The starting design is a nanobody (VHH) modelled against a bacterial thioredoxin-like fold domain-containing protein, with its CDR3 and neighbouring framework covering a largely hydrophobic patch. Every structure and binding outcome here comes from computation, not experiment.

Target sequence: MKIQVLGMGCAKCHSLEANVREAVAKMGISAEIEPVKDLQKIVGMGVMATPAIAIDGKVVSSGRMLSPSQIMELIKQNQQ

Starting nanobody: EVQLVESGGGLVKPGGSLRLSCAASGFPVSTRIMAWFRQAPGKEREFVSAIDRGGSTIYVDSVKGRFTISRDNAKNSLYLQMNSLRAEDTAVYYCAALRTHRDTGDFSWYWGQGTLVTVSS

Predicted starting complex, target first:
């Protein structure tokens, strides 16, 4: 599973990345976590607003600051 | 004030062509990343194509080779040439301009009103 955190290095983007790492650790899953800061790549993925989360190349959240619990729900919804 | 007004939508048979136009005001189209999105009935709005300030283009895989994004800086307009249209291309097509939020560094889009494209026998 690959989880991308999409955003241009803002404070929310850093906090969202930390929350993703906490969620993955709490779930005990193996995931590659990649911050994506290149504007052209983010736009090419069809992102409507930053910060955003993509799981295995699919944007699953956009323009939201999510808690670790909310991210755990997103990951659970996208494992199956 | 930023305004985007789409036109050129309509009813077309499969295999046909349409050209969408987007008249922009309040900013030069050359100064922002411009994009087309679409929203089919019952689905979320999805990315179609973008053109950056330098003129480099990006397309979603499903439209590559069939759709062409372009702009005309003199007319301050964005275009989407749609060829080899299919039923699954039926959607409301939205012109969009990238909006950066200076207080956070985040971005979102300014949106036009949309223009309906229907591909049907």

Numbering runs sequentially along each chain, not by an antibody scheme. In CDR3, F107 nestles among target M8, L39, I42, V47 and T50, and hydrogen-bonds to T50 backbone to backbone. Binder W109 covers target V43 and M48 and hydrogen-bonds to the V47 backbone, while binder D106 hydrogen-bonds to T50 and binder L98 rests on L39.

Framework residues F37, R45 and W111 surround target M48, and framework F47 meets target G46. From CDR1, I33 reaches target L39 and V43; from CDR2, I58 reaches target Q40 and G44. This design is our first template, the best so far, on which substitutions are made.

## S56L and D106T

Consider S56L with D106T. Does the pair raise, lower or preserve predicted binding? It roughly preserves it, and the template stays. Leucine makes fuller contact with target Q40, while threonine stays against target T50 without aspartate's hydrogen bond. The effects may cancel, or both may be small.

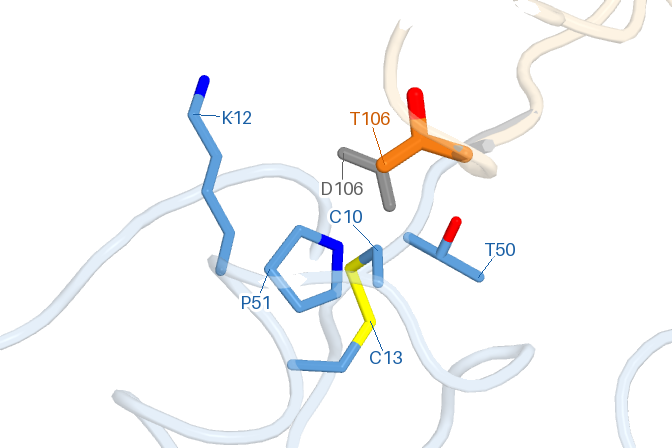
D106T near target K12 and T50, with the old side chain gray, the new one orange and target residues blue. Each close-up shows one of several predicted models, with close polar atoms joined by dashes; the text follows the consensus of the predictions, so the two can differ.

## L98Y and G105N

Would L98Y with G105N count as affinity maturation? No, predicted affinity erodes, and neither is kept. In the template, L98 rests on target L39 and G105 grazes target M8. The variant cannot be placed reliably on the target. Either larger side chain might crowd the interface.

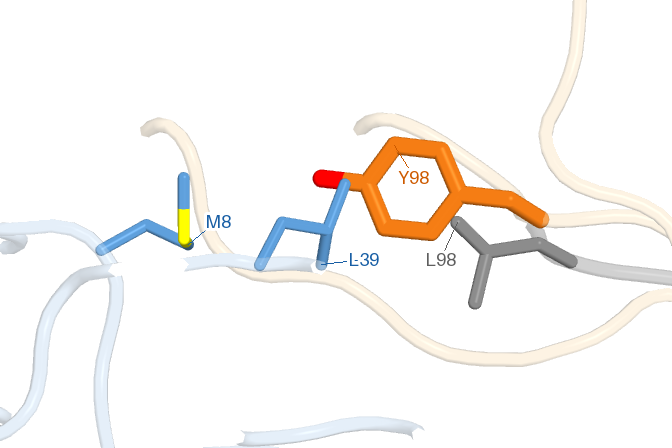
L98Y beside target M8 and L39.

## T104L

Is T104L predicted to strengthen or weaken binding? To weaken it, so threonine stays. T104 only brushes target C10, and the variant has no dependable binding geometry, so contacts do not explain the loss. Perhaps threonine helps shape the loop.

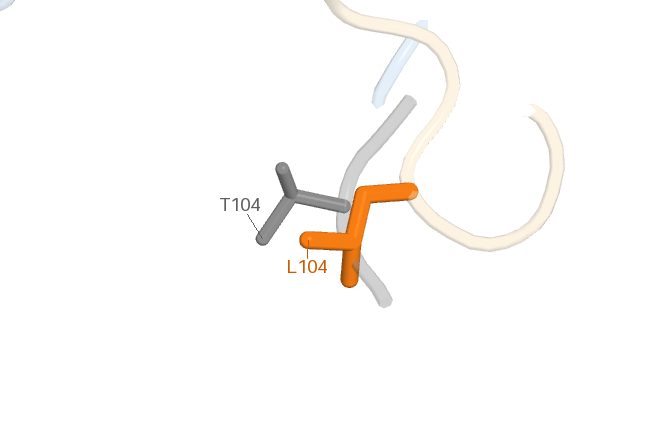
T104L, with no target residue close enough to draw.

## D106R and F107P

With D106R and F107P, which way does predicted binding move? Downward, and the template stands. Both original residues hydrogen-bond to target T50, whereas the variant's placement is uncertain. Proline lacks both the aromatic ring and a backbone NH, and arginine reverses a charge, so either could be responsible.

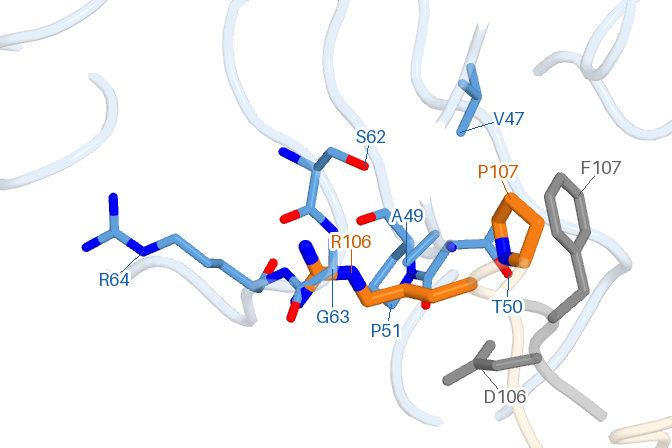
F107P and D106R laid onto the template's pose, near target V47, T50 and R64.

## G105W

What affinity change is expected from G105W? A decrease, so it is set aside. Glycine scarcely reaches target M8, and with tryptophan no convincing complex emerges. The bulky indole may not fit this part of the loop.

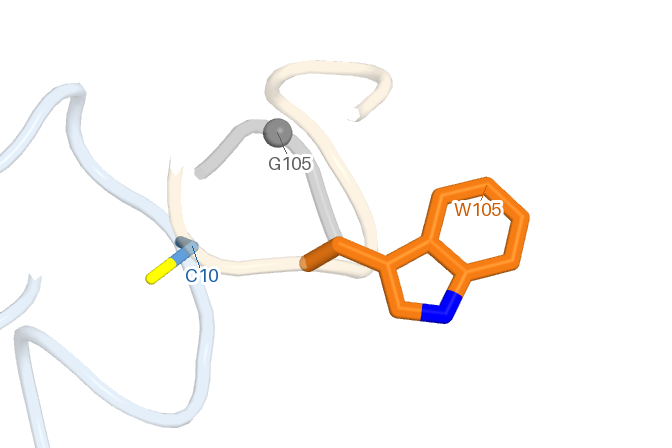
G105W beside target C10.

## S108D

Consider S108D. Does it raise, lower or preserve predicted binding? It raises it, and this design becomes the template. Serine only skims target M48 and A49, whereas aspartate settles against A49. No salt bridge to D108 appears, so the benefit may come from closer fit or a steadier loop.

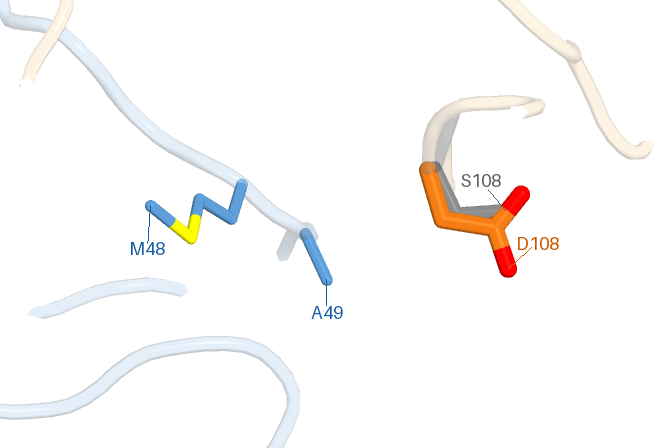
S108D beside target M48 and A49.

## T100R and D108A

Would T100R with D108A mature affinity? No, modelled affinity falls, and both are dropped. Arginine reaches target M8, where threonine has no lasting contact, and alanine still meets target A49, but binder F47 loses a contact with target G44. Losing the aspartate may matter, though the pair leaves the cause open.

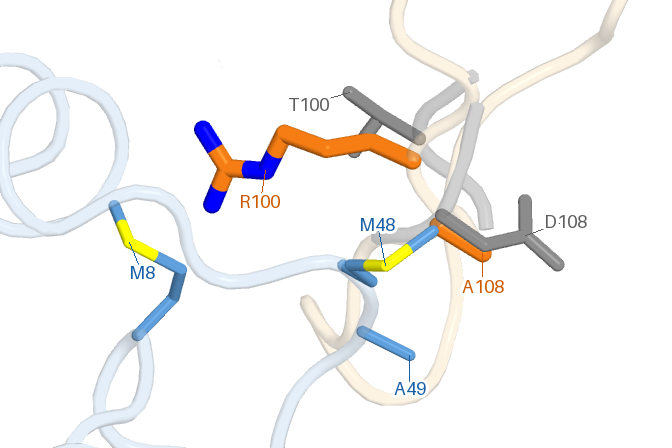
D108A and T100R with target M8, M48 and A49.

## D106F

Is D106F predicted to strengthen or weaken binding? To weaken it, so aspartate remains. In the current template, D106 lies against target T50 and forms a salt bridge with target K12. Phenylalanine touches more of the target, spanning C10, K12, T50 and P51, but a large nonpolar ring seems ill suited to this partly polar spot.

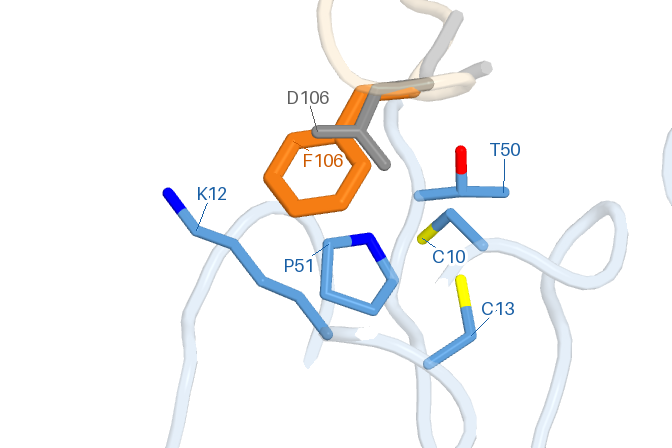
D106F among target C10, K12, T50 and P51.

## I58Y and W109L

For I58Y with W109L, what is the direction of any change? Steeply downward in predicted binding, and the template holds. I58 normally meets target Q40 and G44, while W109 covers target V43 and M48. The variant finds no trustworthy arrangement. Leucine cannot supply the indole's breadth or its hydrogen-bond donor, a plausible cause, although tyrosine may also interfere.

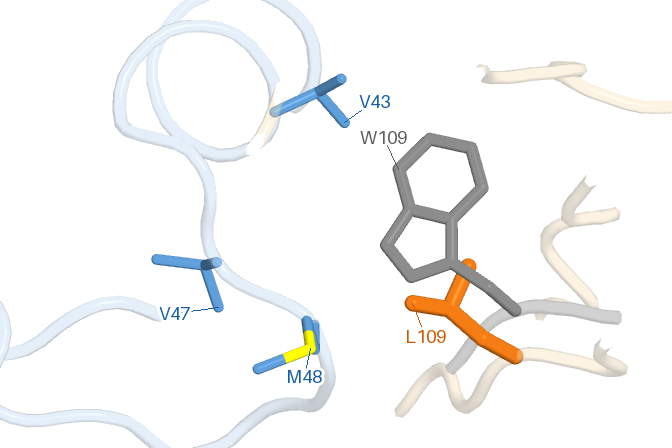
W109L with target V43, V47 and M48.

## D106N and D108S

What affinity change is expected from D106N with D108S? A decrease, so both aspartates stay. Asparagine gives up the salt bridge to target K12, but hydrogen-bonds to target T50 and touches C10. Serine barely reaches target M48 and A49, although binder F107 picks up A49. Either lost carboxylate could account for the decline.

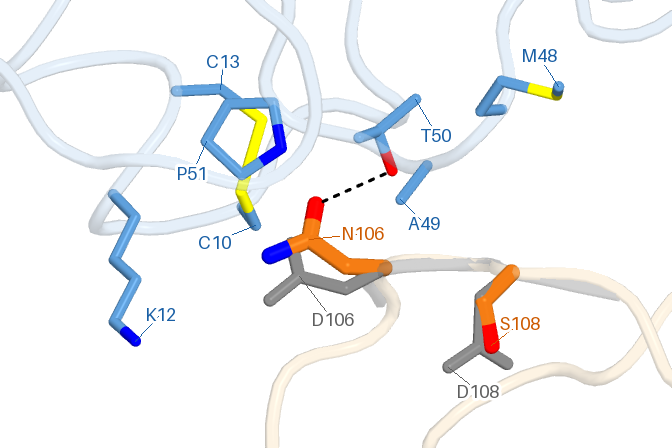
D106N and D108S near target K12, M48, A49 and T50.

## S56G

Consider S56G. Is predicted binding raised, lowered or preserved? About preserved, leaving the template unchanged. Serine's faint contact with target Q40 disappears with the side chain, which suggests that it contributes little.

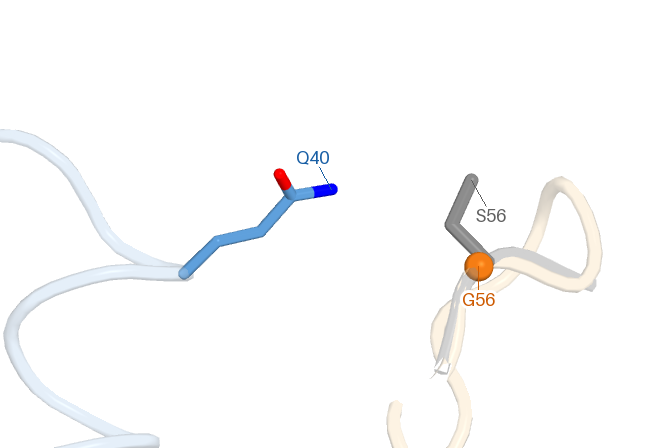
S56G near target Q40.

## D106N

Would D106N alone mature affinity? No, predicted affinity stays about flat, and the template keeps D106. Asparagine remains against target T50 and trades the K12 salt bridge for a hydrogen bond to T50. The charge therefore looks dispensable, pointing to D108S as the costly half of the earlier pair.

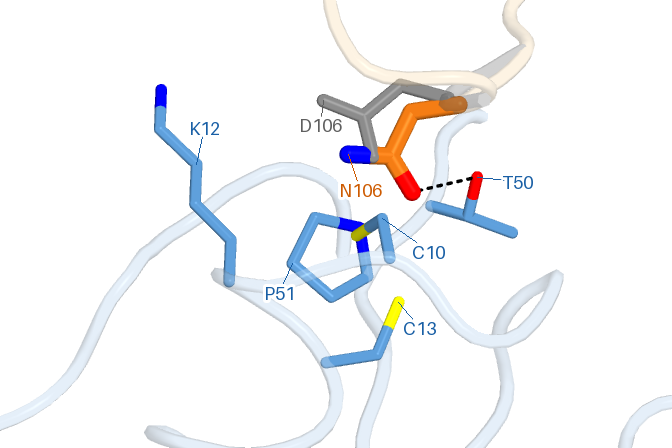
D106N near target C10, K12 and T50.

## D52T and S56N

Are D52T and S56N together predicted to strengthen or weaken binding? To strengthen it, and both join D108 in the template. Position 52 switches from hydrogen-bonding target Q40 to nestling against it, while 56 still only grazes it. Binder I33 regains target V43, and binder I58 loses target G44. The contacts suggest that threonine matters more, but neither substitution is tested alone.

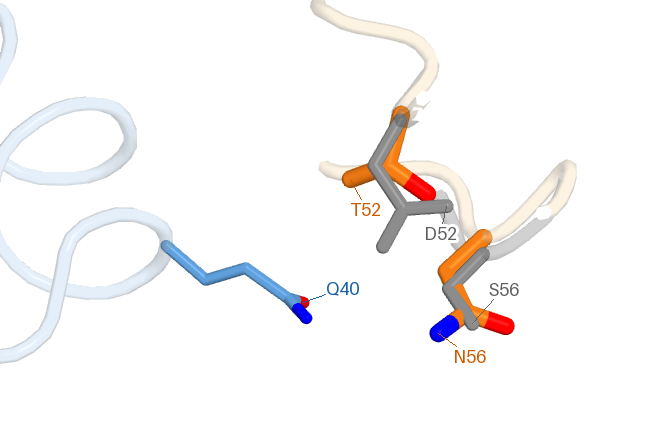
D52T and S56N around target Q40.

## N56G and T104D

With N56G and T104D, which way does predicted binding go? Downward, so neither carries forward. Glycine loses a marginal contact with target Q40, and position 104 goes from brushing target C10 to a salt bridge with K12. These contacts do not explain the decline. Another carboxylate near binder D106 and D108 might strain the loop.

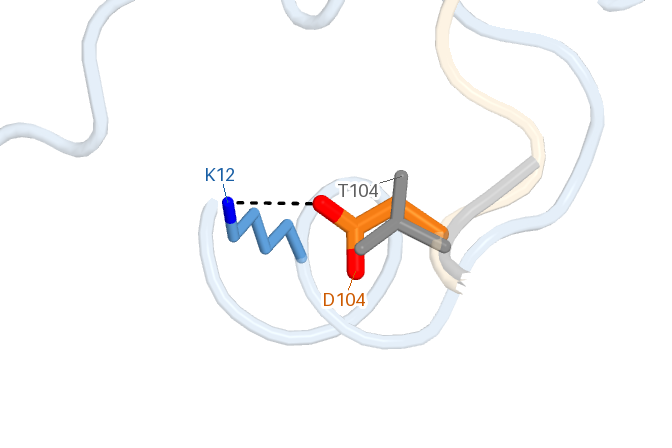
T104D beside target K12.

## N56D and D106Y

What affinity change is expected from N56D with D106Y? A large decrease, and the template stays. Position 56 remains at the fringe of target Q40, while tyrosine keeps contact with target T50 but loses the K12 salt bridge. This echoes D106F, though the new charge at 56 may share the blame.

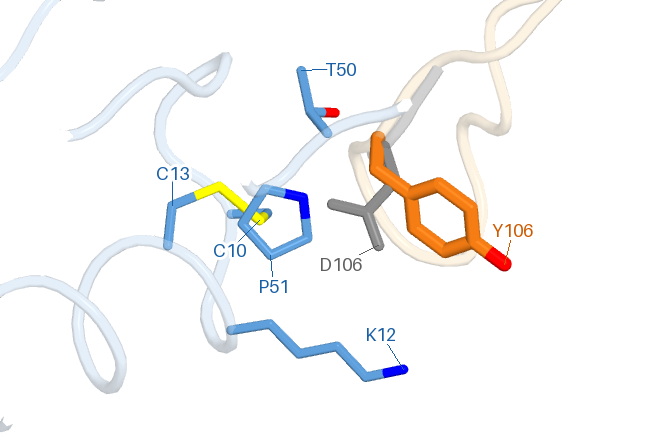
D106Y near target K12, T50 and P51.

## L98I and G105N

Consider L98I with G105N. Do they raise, lower or preserve predicted binding? They raise it, and both enter the template. Isoleucine keeps leucine's contact with target L39. Asparagine turns a glancing approach to target M8 into a hydrogen bond with its backbone, and also leans on C10. That may supply the gain, though it is not isolated, and tyrosine now looks the likelier problem in L98Y with G105N.

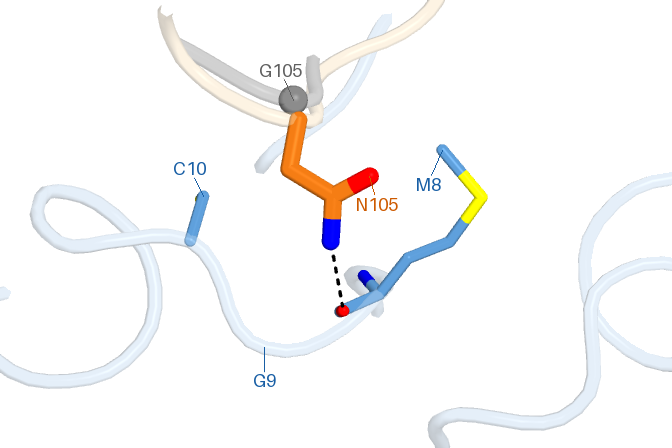
G105N beside target M8, G9 and C10.

## F107S

Is F107S predicted to strengthen or weaken binding? To weaken it greatly, so phenylalanine stays. F107 sits among target M8, L39, I42, V47 and T50, and the variant has no reliable placement. Serine could still make backbone hydrogen bonds, so the missing hydrophobic ring is the likely cause.

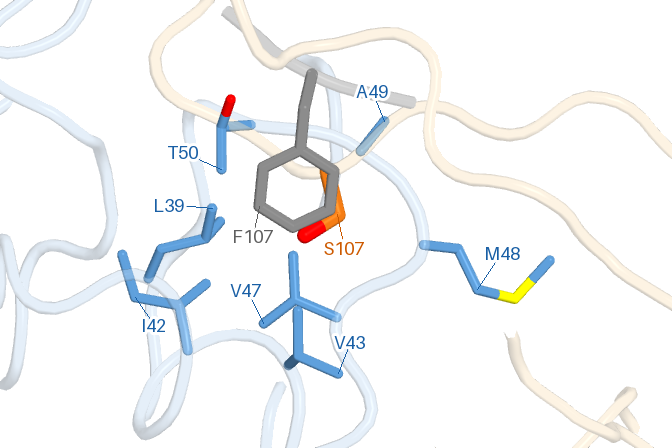
F107S laid onto the template's pose, among target L39, I42, V47 and T50.

## D108Y

For D108Y, in which direction does predicted binding shift? Sharply downward, and the template is retained. Tyrosine still meets target A49, but binder F37 loses target M48 and binder N105 loses its hydrogen bond to target M8. The ring may shift the wider interface.

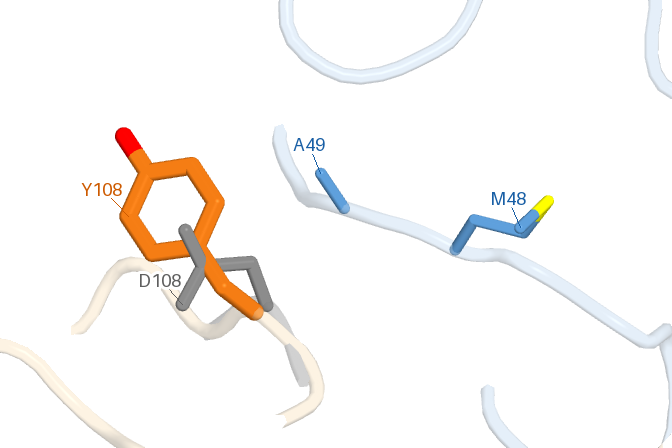
D108Y beside target M48 and A49.

## D108I

What affinity change is expected from D108I? A large decrease, so aspartate stays. Isoleucine leaves target A49 and only skims M48, and binder N105 again loses its bond to target M8. A branched, nonpolar residue here may distort CDR3.

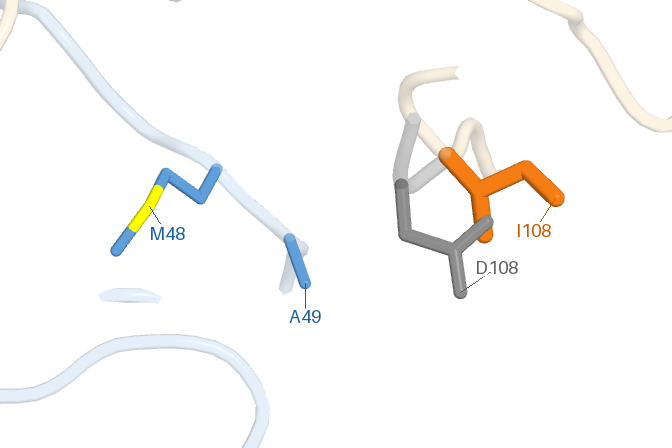
D108I beside target M48 and A49.

## What this target wants

The best design carries D52T, S56N, L98I, G105N and S108D. It is predicted to bind far better than the start, with a confidently modelled interface.

Final sequence: EVQLVESGGGLVKPGGSLRLSCAASGFPVSTRIMAWFRQAPGKEREFVSAITRGGNTIYVDSVKGRFTISRDNAKNSLYLQMNSLRAEDTAVYYCAAIRTHRDTNDFDWYWGQGTLVTVSS

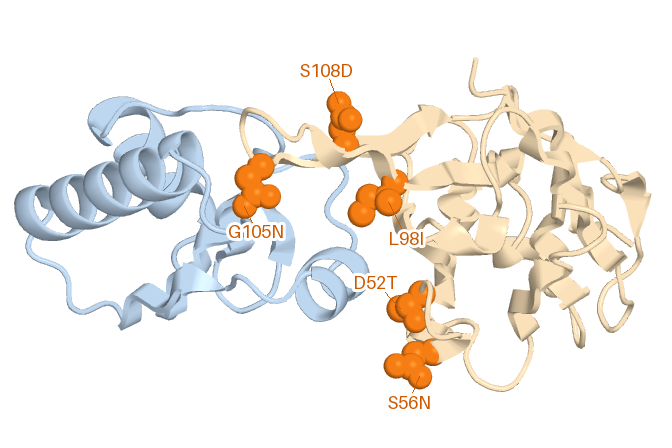
The final complex, with the target pale blue, the binder pale orange and side chains that differ from the start as orange spheres.

The predictions favor an aromatic core, with binder F107 in the hydrophobic patch around target L39, I42 and V47, binder W109 across target V43 and M48, and framework F37, R45 and W111 enclosing M48. Aliphatic residues at binder 33, 58 and 98 cover the adjoining helix.

Around that core, they favor compact polar side chains on the binder: aspartate at 108 against target A49, aspartate or asparagine at 106 beside target T50, and, on the evidence of paired substitutions, asparagine at 105 by the target M8 backbone and threonine at 52 against target Q40. Binder 56 appears fairly tolerant, while 104 fares best as threonine.

They disfavor shrinking the core aromatics and placing bulky hydrophobic residues at binder 104, 105, 106 or 108, even where such a residue touches more of the target.